Substitutions in an antibody Fv against Brevibacillus BRLA_c033370

The target is the UPF0122 protein BRLA_c033370 from Brevibacillus.

Target sequence: MLEKTNQVNLLFDFYASLLKGKQREYLELYYLDDLSLSEIAEMHEVSRQAVYDHIKRAEKQLYEYDEKLKLTAKYEQRQEVVRMMINLVEATGGDDTREELLILLRQLSEMD

Starting Fv, with VH and VL each numbered sequentially: VH: QVQLQESGPGLVKPSETLSLTCTVSGNSLTKSFLHWVRQAPGKGLEWLGVIDPDRETQYNTPFTSRLTISVDTSKNQFSLKLSSVTAADTAVYYCARGTIFIIYHWGQGTLVTVSS VL: EIVLTQSPDFQSVTPKEKVTITCRASQSIDTDLHWYQQKPDQSPKLLIKHADILESGIPSRFSGSGSGTDFTLTINSLEAEDAATYYCQQVNSYPLTFGQGTKLEIK

Here is the predicted structure of the unmutated complex.
């Protein structure tokens, strides 16, 4: 579950600027700001069902963008390679070069 | 890896309360939508209800008077109570977990038989 | 309550053939439909989400399509391991409902 919730957060990080209006706002409030469906509905003076519907459409749109652009798959592949490189560097001697490589790899992992 | 495991009695007498617990491991229940689904022998899937992260529940119409779903976050568990059972309630009961719209993880299911 | 009616109820199929399963909703549910696979004596497994988005780890021979009231699950080259019962599920509105299931067997 945490992995699947993190997947939507990752999609949002890549594609949120492509969403407009209520779709972006409700998705952000729900997934990023941790508001409940009822809280969002109350805030916007709409039904809980209306909030539910907007979030549903926004989530579907994020998946559609990712099917075309594939940024999540590319990110996961990059993170796996970086993880493997960190493991190799940690197994290697040479203290100063090792530390510099680990710093650079961690920076690369965090750029997105 | 998220795993769900149902536990509870496999045999329940008519008119009594069927009580099951689902233990979730590998992740917290935060933001989880927690479902119970059942399947009578040789039949299809029947959604029973859900409890959301705000502890609000939705129950399938035939069960609104008999069904209670609750969560114990300290034990990472949620439970089902179905009162006044009959033979028609004999089924494999699945607990399941998902996001707001999608069930991703299912328990292995536990058969509950209602018989004297 | 939204009723989902699947067709066919049962189909016996030769490996490598294309299989099409339909799900019809009693009212429009936009694309708020998921497909699950249940092999004998196993729990259901998510295949397709939001009508046409393949779940991670599911073989590309599975695809979904449709919107509104008519939905289709397609298996483009059936494998022996695909023998299972398939369910559609709507998430447009509570109560959530499943179709009655379509059982696929291998000849």
């Amino acid at each position: 579950m945490l992995e699947k919730t993190n997947q939507v957060n990752l999609l949002f990080d890549f594609y949120a600027s492509l969403l407009k209006g209520k779709q972006r706002e409700y998705l952000e409030l729900y997934y990023l700001d941790d508001l409940s469906l009822s809280e969002i509905a109350e805030m916007h003076e709409v039904s809980r069902q209306a909030v539910y519907d907007h979030i549903k459409r926004a989530e579907k749109q994020l998946y559609e963008y990712d099917e075309k652009l594939k940024l999540t798959a590319k990110y996961e592949q990059r993170q796996e390679v970086v993880r493997m490189m960190i493991n190799l560097v940690e197994a290697t001697g040479g203290d100063d070069t090792r530390e510099e490589l680990l710093i650079l790899l961690r920076q690369l992992s965090e750029m997105d | 890896q998220v795993q769900l495991q149902e536990s509870g009695p496999g045999l329940v007498k008519p008119s009594e309360t069927l009580s099951l617990t689902c233990t979730v491991s590998g992740n917290s229940l935060t933001k989880s939508f927690l479902h119970w689904v059942r399947q009578a022998p040789g039949k299809g899937l029947e959604w029973l209800g859900v409890i959301d992260p705000d502890r609000e529940t939705q129950y399938n119409t035939p069960f609104t008077s008999r069904l209670t779903i609750s969560v114990d976050t300290s034990k990472n568990q949620f439970s089902l109570k179905l009162s006044s059972v009959t033979a028609a309630d004999t089924a494999v009961y699945y607990c399941a977990r998902g996001t707001i719209f999608i069930i991703y993880h299912w328990g292995q299911g536990t058969l509950v038989t209602v018989s004297s | 309550e939204i009723v989902l009616t699947q067709s066919p109820d049962f189909q016996s199929v030769t490996p490598k053939e294309k299989v099409t399963i339909t799900c019809r909703a009693s009212q429009s549910i936009d694309t708020d439909l998921h497909w699950y696979q249940q092999k004998p004596d196993q729990s259901p497994k998510l295949l397709i989400k939001h009508a046409d988005i393949l779940e991670s780890g599911i073989p590309s021979r599975f695809s979904g399509s449709g919107s509104g009231t008519d939905f289709t699950l397609t298996i483009n080259s059936l494998e022996a391991e695909d023998a299972a019962t398939y369910y559609c599920q709507q998430v447009n509105s509570y109560p959530l409902t499943f179709g009655q299931g379509t059982k696929l067997e291998i000849k």

All structures and binding effects described here are computed estimates, and confirming them would take experiments.

1. For the mutant combining VH N27Y and VH H105Q, predicted affinity stays about level with the starting design, which remains the baseline. In CDR-H1, VH Asn27 only grazes target Glu3, whereas tyrosine packs against target Thr5 and hydrogen bonds to it. In CDR-H3, glutamine loses the faint contact of VH His105 with target Lys4. Contacts elsewhere are both gained and lost, so the changes may offset one another.

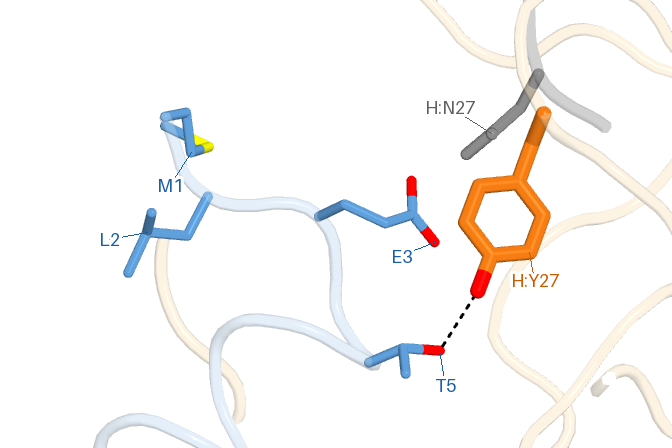
VH N27Y is shown with the old side chain in gray, the new one in orange, and target Met1, Leu2, Glu3 and Thr5 in blue. Each close-up shows one of several predicted models, with close polar atoms joined by dashes; the text goes by what most predictions agree on, which may be fewer bonds.

2. Together, VL D30Y and VL V91E render the Fv a weaker predicted binder, and neither is kept. In the baseline, VL Asp30 in CDR-L1 forms a salt bridge with target Arg57, and the backbone of VL Val91 in CDR-L3 hydrogen bonds to target Tyr52 and Lys56. Tyrosine cannot supply that charge pairing, but the mutant cannot be placed reliably on the target, so the cause remains uncertain.

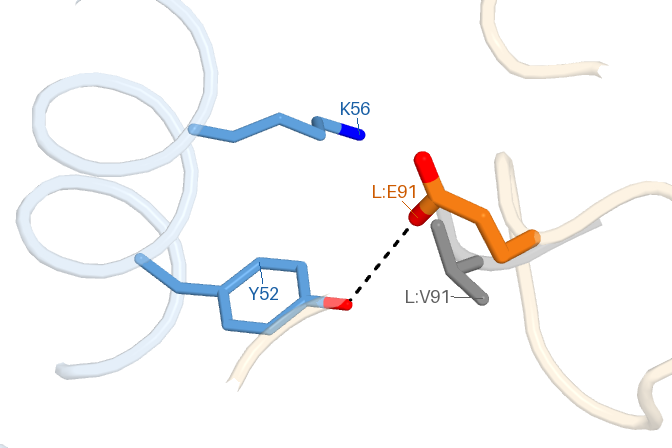
VL V91E is shown with target Tyr52 and Lys56.

3. The outcome of VH K31R with VH R97I is a predicted gain in binding, and this mutant becomes the baseline. In CDR-H1, VH Arg31 keeps the lysine's salt bridge to target Asp34 and hydrogen bond to the target Tyr30 backbone. It loses the bond to target Tyr31 but adds packing against Asp34. In CDR-H3, VH Arg97 has no stable contact, whereas isoleucine rests against target Met1, which VH Asn27 now also engages. Better contact with the target's N-terminus may contribute, although the two substitutions are not tested separately.

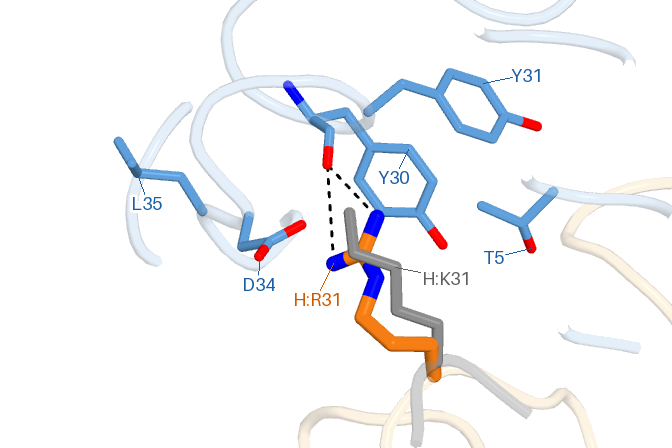
VH K31R is shown with target Tyr30, Tyr31, Asp34 and Leu35.

4. With VH F33W in place, modelled binding rises, and the substitution joins the baseline. VH Phe33 in CDR-H1 only brushes target Tyr30 and Leu37. Tryptophan hydrogen bonds to target Tyr30 and packs against Leu37 and Tyr52. The larger indole ring probably fills space that phenylalanine leaves open, and it also brings a hydrogen bond donor to this largely hydrophobic patch.

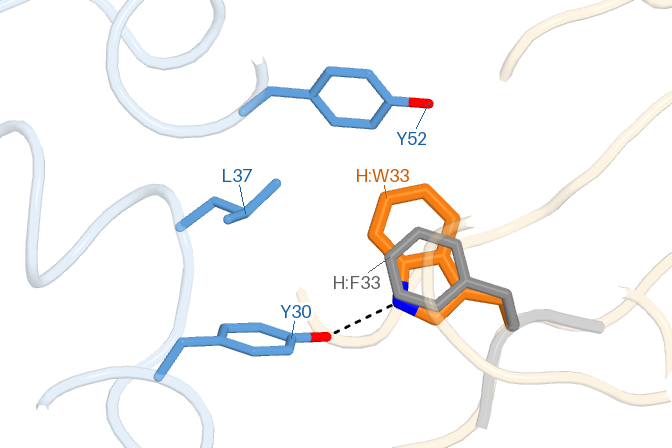
VH F33W is shown with target Tyr30, Leu37 and Tyr52.

5. The computed effect of VH E56Y with VL K49S on binding is negative, so the baseline stands. In CDR-H2, tyrosine lies against target Arg48 as VH Glu56 does, but without a complementary charge. The framework residue VL Lys49 packs against target Tyr63, whereas the short serine makes no lasting contact. Either the lost charge or the lost reach could be responsible.

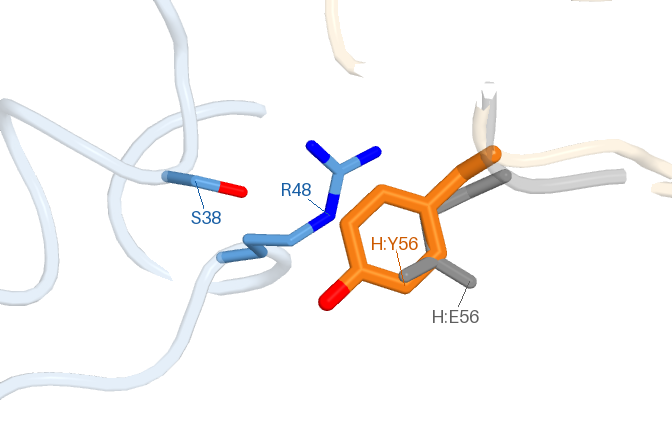
VH E56Y is shown with target Ser38 and Arg48.

6. The binding prediction for VL V91S is a loss, and valine is retained. The backbone of VL Val91 hydrogen bonds to target Lys56, while serine makes only marginal contact with target Tyr52 and Lys56. Because the lost bond involves the main chain, the branched valine may act indirectly by holding CDR-L3 in a suitable shape.

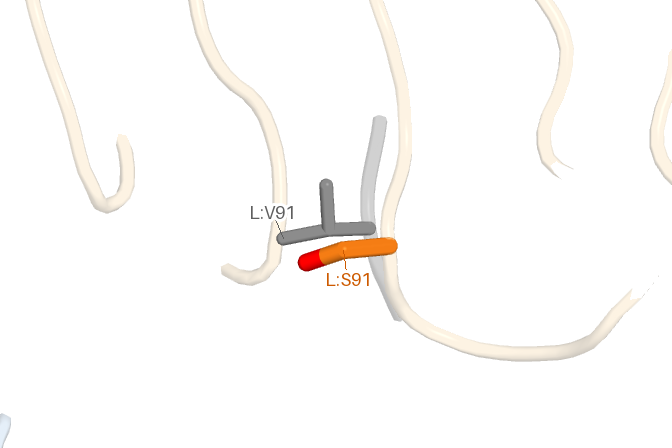
VL V91S is shown with no target residue close enough to be drawn.

7. For the VH I97L mutant, expected affinity stays about level with the baseline, which keeps isoleucine. Both side chains pack against target Met1. This CDR-H3 position appears to accept either branching pattern in an aliphatic residue of this size.

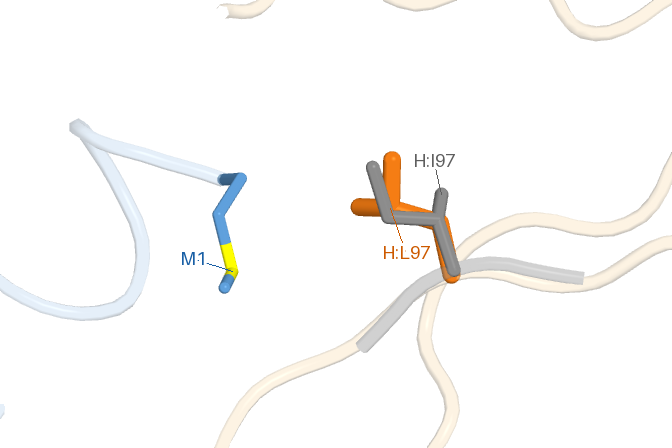
VH I97L is shown with target Met1.

8. Combining VH N27D and VL D52S renders the Fv a tighter predicted binder, and both enter the baseline. VH Asp27 keeps the hydrogen bond to the target Met1 backbone but gives up the asparagine's packing. In CDR-L2, VL Asp52 has no stable contact by this stage, and serine just reaches target Glu67. Nearby, VL His50 regains a hydrogen bond to target Glu59, and VL Ile53 gains packing against Glu67. Removing a negative charge near these glutamates may let the loop settle closer, but neither substitution can be credited alone.

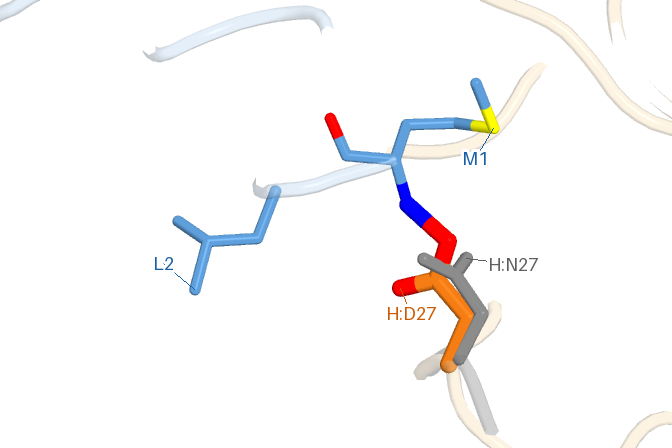
VH N27D is shown with target Met1 and Leu2.

9. The outcome of VH D27V with VH I100L is a computed loss of binding, and the baseline is unchanged. VH Val27 trades the hydrogen bond to the target backbone for packing against target Met1 and Leu2. In CDR-H3, VH Leu100 keeps the isoleucine's contacts with target Tyr30, Leu37 and Tyr52 and adds Ile55. However, VH Tyr104 and VH His105 both lose target Met1, suggesting that disturbance at the N-terminus outweighs the added packing.

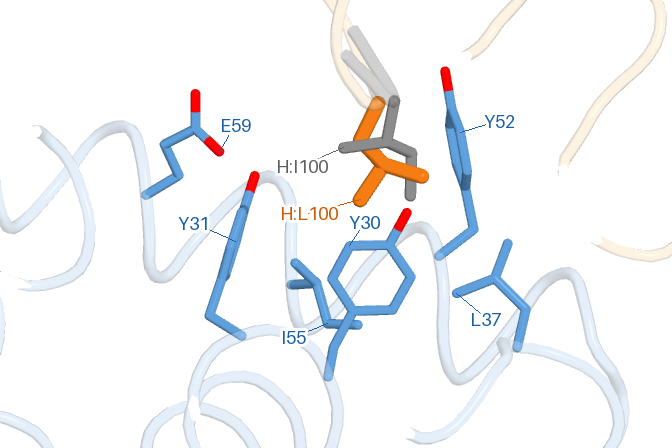
VH I100L is shown with target Tyr30, Leu37, Tyr52 and Ile55.

10. With the reversion VH W33F in place, predicted binding falls, so tryptophan stays. Phenylalanine again only skims target Tyr30 and Leu37, giving up the hydrogen bond to Tyr30 and the packing against Leu37 and Tyr52. Hydrogen bonds from VH Arg31 to the target Leu35 backbone and from VL Lys49 to target Gln7 also disappear. The result agrees with mutant 4, here against a later baseline.

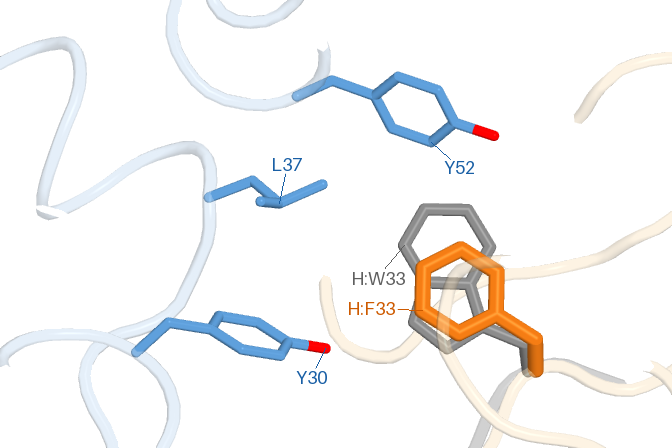
VH W33F is shown with target Tyr30, Leu37 and Tyr52.

11. The modelled effect of VH F101R with VL V91E on binding is negative, and both are discarded. VH Phe101 in CDR-H3 lies along a target helix, touching Tyr52, Ile55, Lys56 and Glu59, of which arginine retains only Glu59. VL Glu91 preserves the backbone hydrogen bond to target Lys56, although other VL contacts with target Lys56, Lys60 and Tyr63 are lost. Reduced aromatic packing is a plausible cause, but replacing VL Val91 may also contribute.

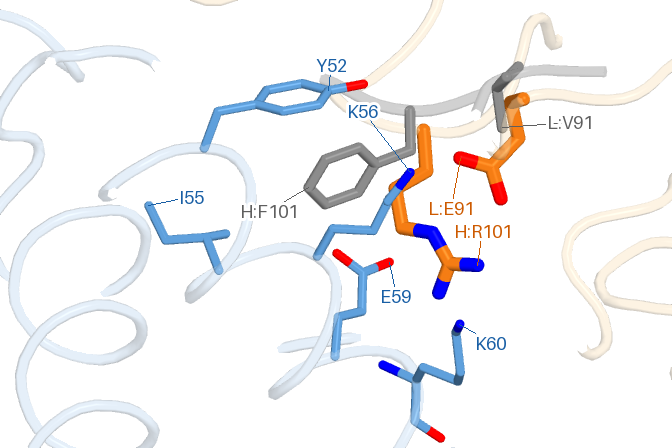
VH F101R and VL V91E are shown with target Tyr52, Ile55, Lys56, Glu59 and Lys60.

12. The binding prediction for VH Y104S is a large loss, and tyrosine remains in the baseline. VH Tyr104 in CDR-H3 packs against target Met1 and Lys4, whereas serine makes no persistent contact. VH Ile97, Thr99 and His105 also lose their packing against target Met1. The ring therefore seems to organize a cluster of contacts around the target's N-terminus as well as making its own.

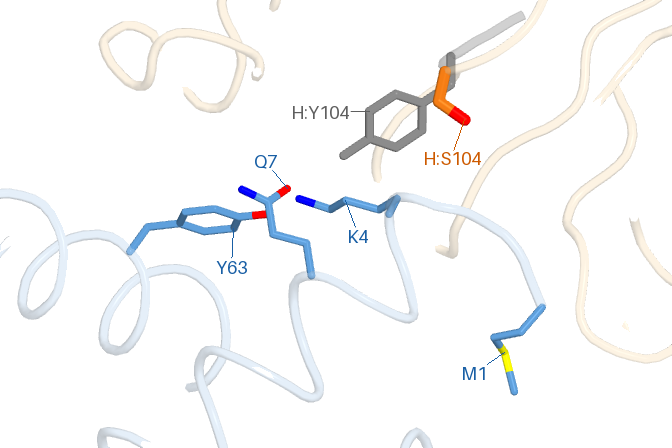
VH Y104S is shown with target Met1, Lys4, Gln7 and Tyr63.

13. For the mutant combining VH W33F and VH F101I, predicted affinity falls far below the baseline, and neither is kept. VH Phe33 retains only the packing against target Tyr52. VH Ile101 loses target Tyr52 and Ile55 and lies against Lys56, Glu59 and Lys60. The Fv shifts on the target, forming some new contacts while VH Asp27 and Arg31 lose hydrogen bonds to the target backbone. The two original aromatic residues may jointly fix the binding orientation.

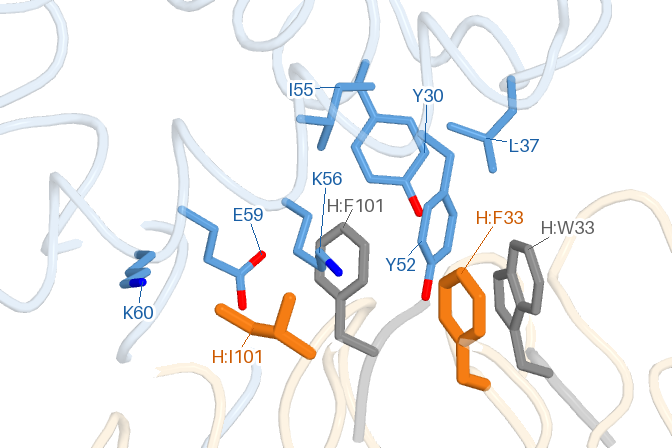
VH F101I and VH W33F are shown with target Tyr30, Leu37, Tyr52, Ile55, Lys56, Glu59 and Lys60.

14. Together, VH R31I and VL T31Y render the Fv a much weaker predicted binder, and the baseline stands. VH Arg31 forms a salt bridge with target Asp34 and hydrogen bonds to the backbone of target Tyr30, Asp34 and Leu35. Isoleucine replaces this network with packing against target Met1. In CDR-L1, tyrosine exchanges the hydrogen bond from VL Thr31 to target Lys60 for packing. Packing appears to be a poor substitute for these polar contacts, although each site's share is unresolved.

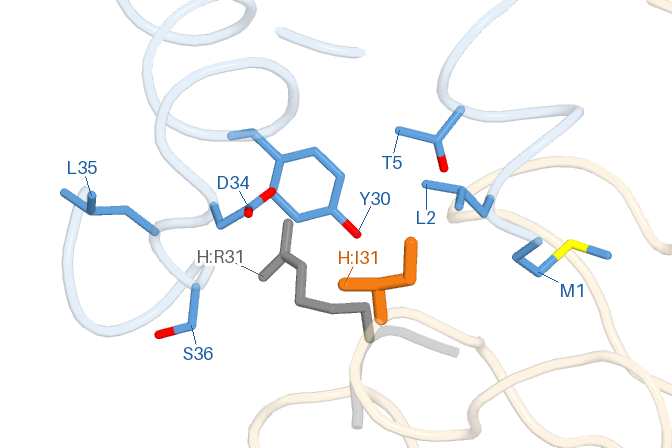
VH R31I is shown with target Met1, Tyr30, Asp34 and Leu35.

15. The outcome of VH D27V with VL K49D is a large computed loss of binding, and neither is adopted. VH Val27 again swaps a hydrogen bond for packing against target Met1 and Leu2. VL Lys49 hydrogen bonds to target Gln7 and Tyr63 and packs against the latter, whereas aspartate instead forms a salt bridge with target Lys4. VH Ile97, Thr99 and Tyr104 all lose target Met1, and the new charge pair apparently cannot compensate.

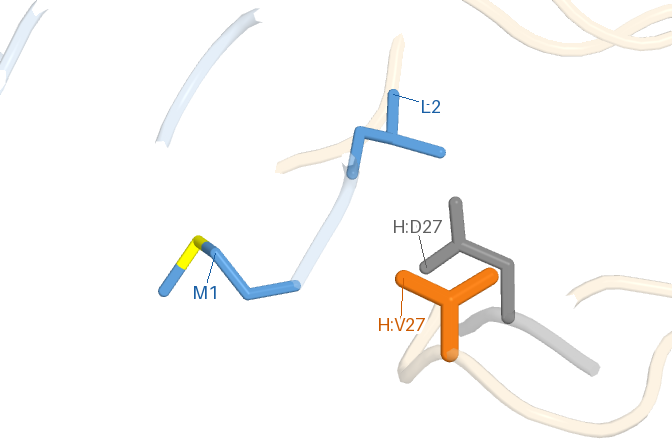
VH D27V is shown with target Met1 and Leu2.

The best design overall is mutant 8, which carries VH N27D, K31R, F33W and R97I together with VL D52S. It is predicted to bind far better than the starting Fv, and its interface is modelled with confidence.

Final sequence: VH: QVQLQESGPGLVKPSETLSLTCTVSGDSLTRSWLHWVRQAPGKGLEWLGVIDPDRETQYNTPFTSRLTISVDTSKNQFSLKLSSVTAADTAVYYCAIGTIFIIYHWGQGTLVTVSS VL: EIVLTQSPDFQSVTPKEKVTITCRASQSIDTDLHWYQQKPDQSPKLLIKHASILESGIPSRFSGSGSGTDFTLTINSLEAEDAATYYCQQVNSYPLTFGQGTKLEIK

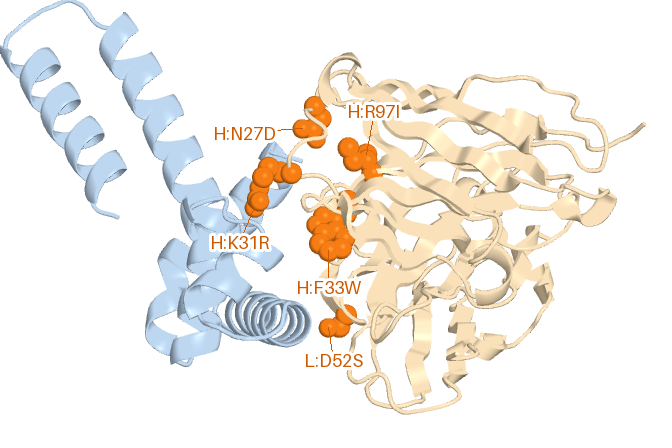
The final complex is shown with the target in pale blue, the Fv in pale orange, and side chains that differ from the start as orange spheres.

Against this target, the predictions favor an aromatic and aliphatic core. Single substitutions support tryptophan at VH 33, against target Tyr30, Leu37 and Tyr52, and tyrosine at VH 104, against target Met1 and Lys4. They also favor valine over serine at VL 91 and allow either isoleucine or leucine at VH 97. Paired substitutions suggest keeping phenylalanine at VH 101, along the target helix from Tyr52 to Glu59.

Around this core, the predictions favor matched polar residues, although the evidence comes from double mutants. These include arginine at VH 31 for target Asp34 and the nearby backbone, aspartate at VH 27 for the target's N-terminus, lysine at VL 49 for target Gln7 and Tyr63, and neutral serine at VL 52 near target Glu67. The final model also pairs VH Asp52 and Asp54 with target Arg48, and VL Asp32 with target Lys56 and Lys60, though these positions are not varied.

The predictions disfavor shrinking the core aromatic residues, trading hydrogen bond networks for hydrophobic contact, and loosening the CDR-H3 cluster around target Met1, even when a substitution adds a contact of its own.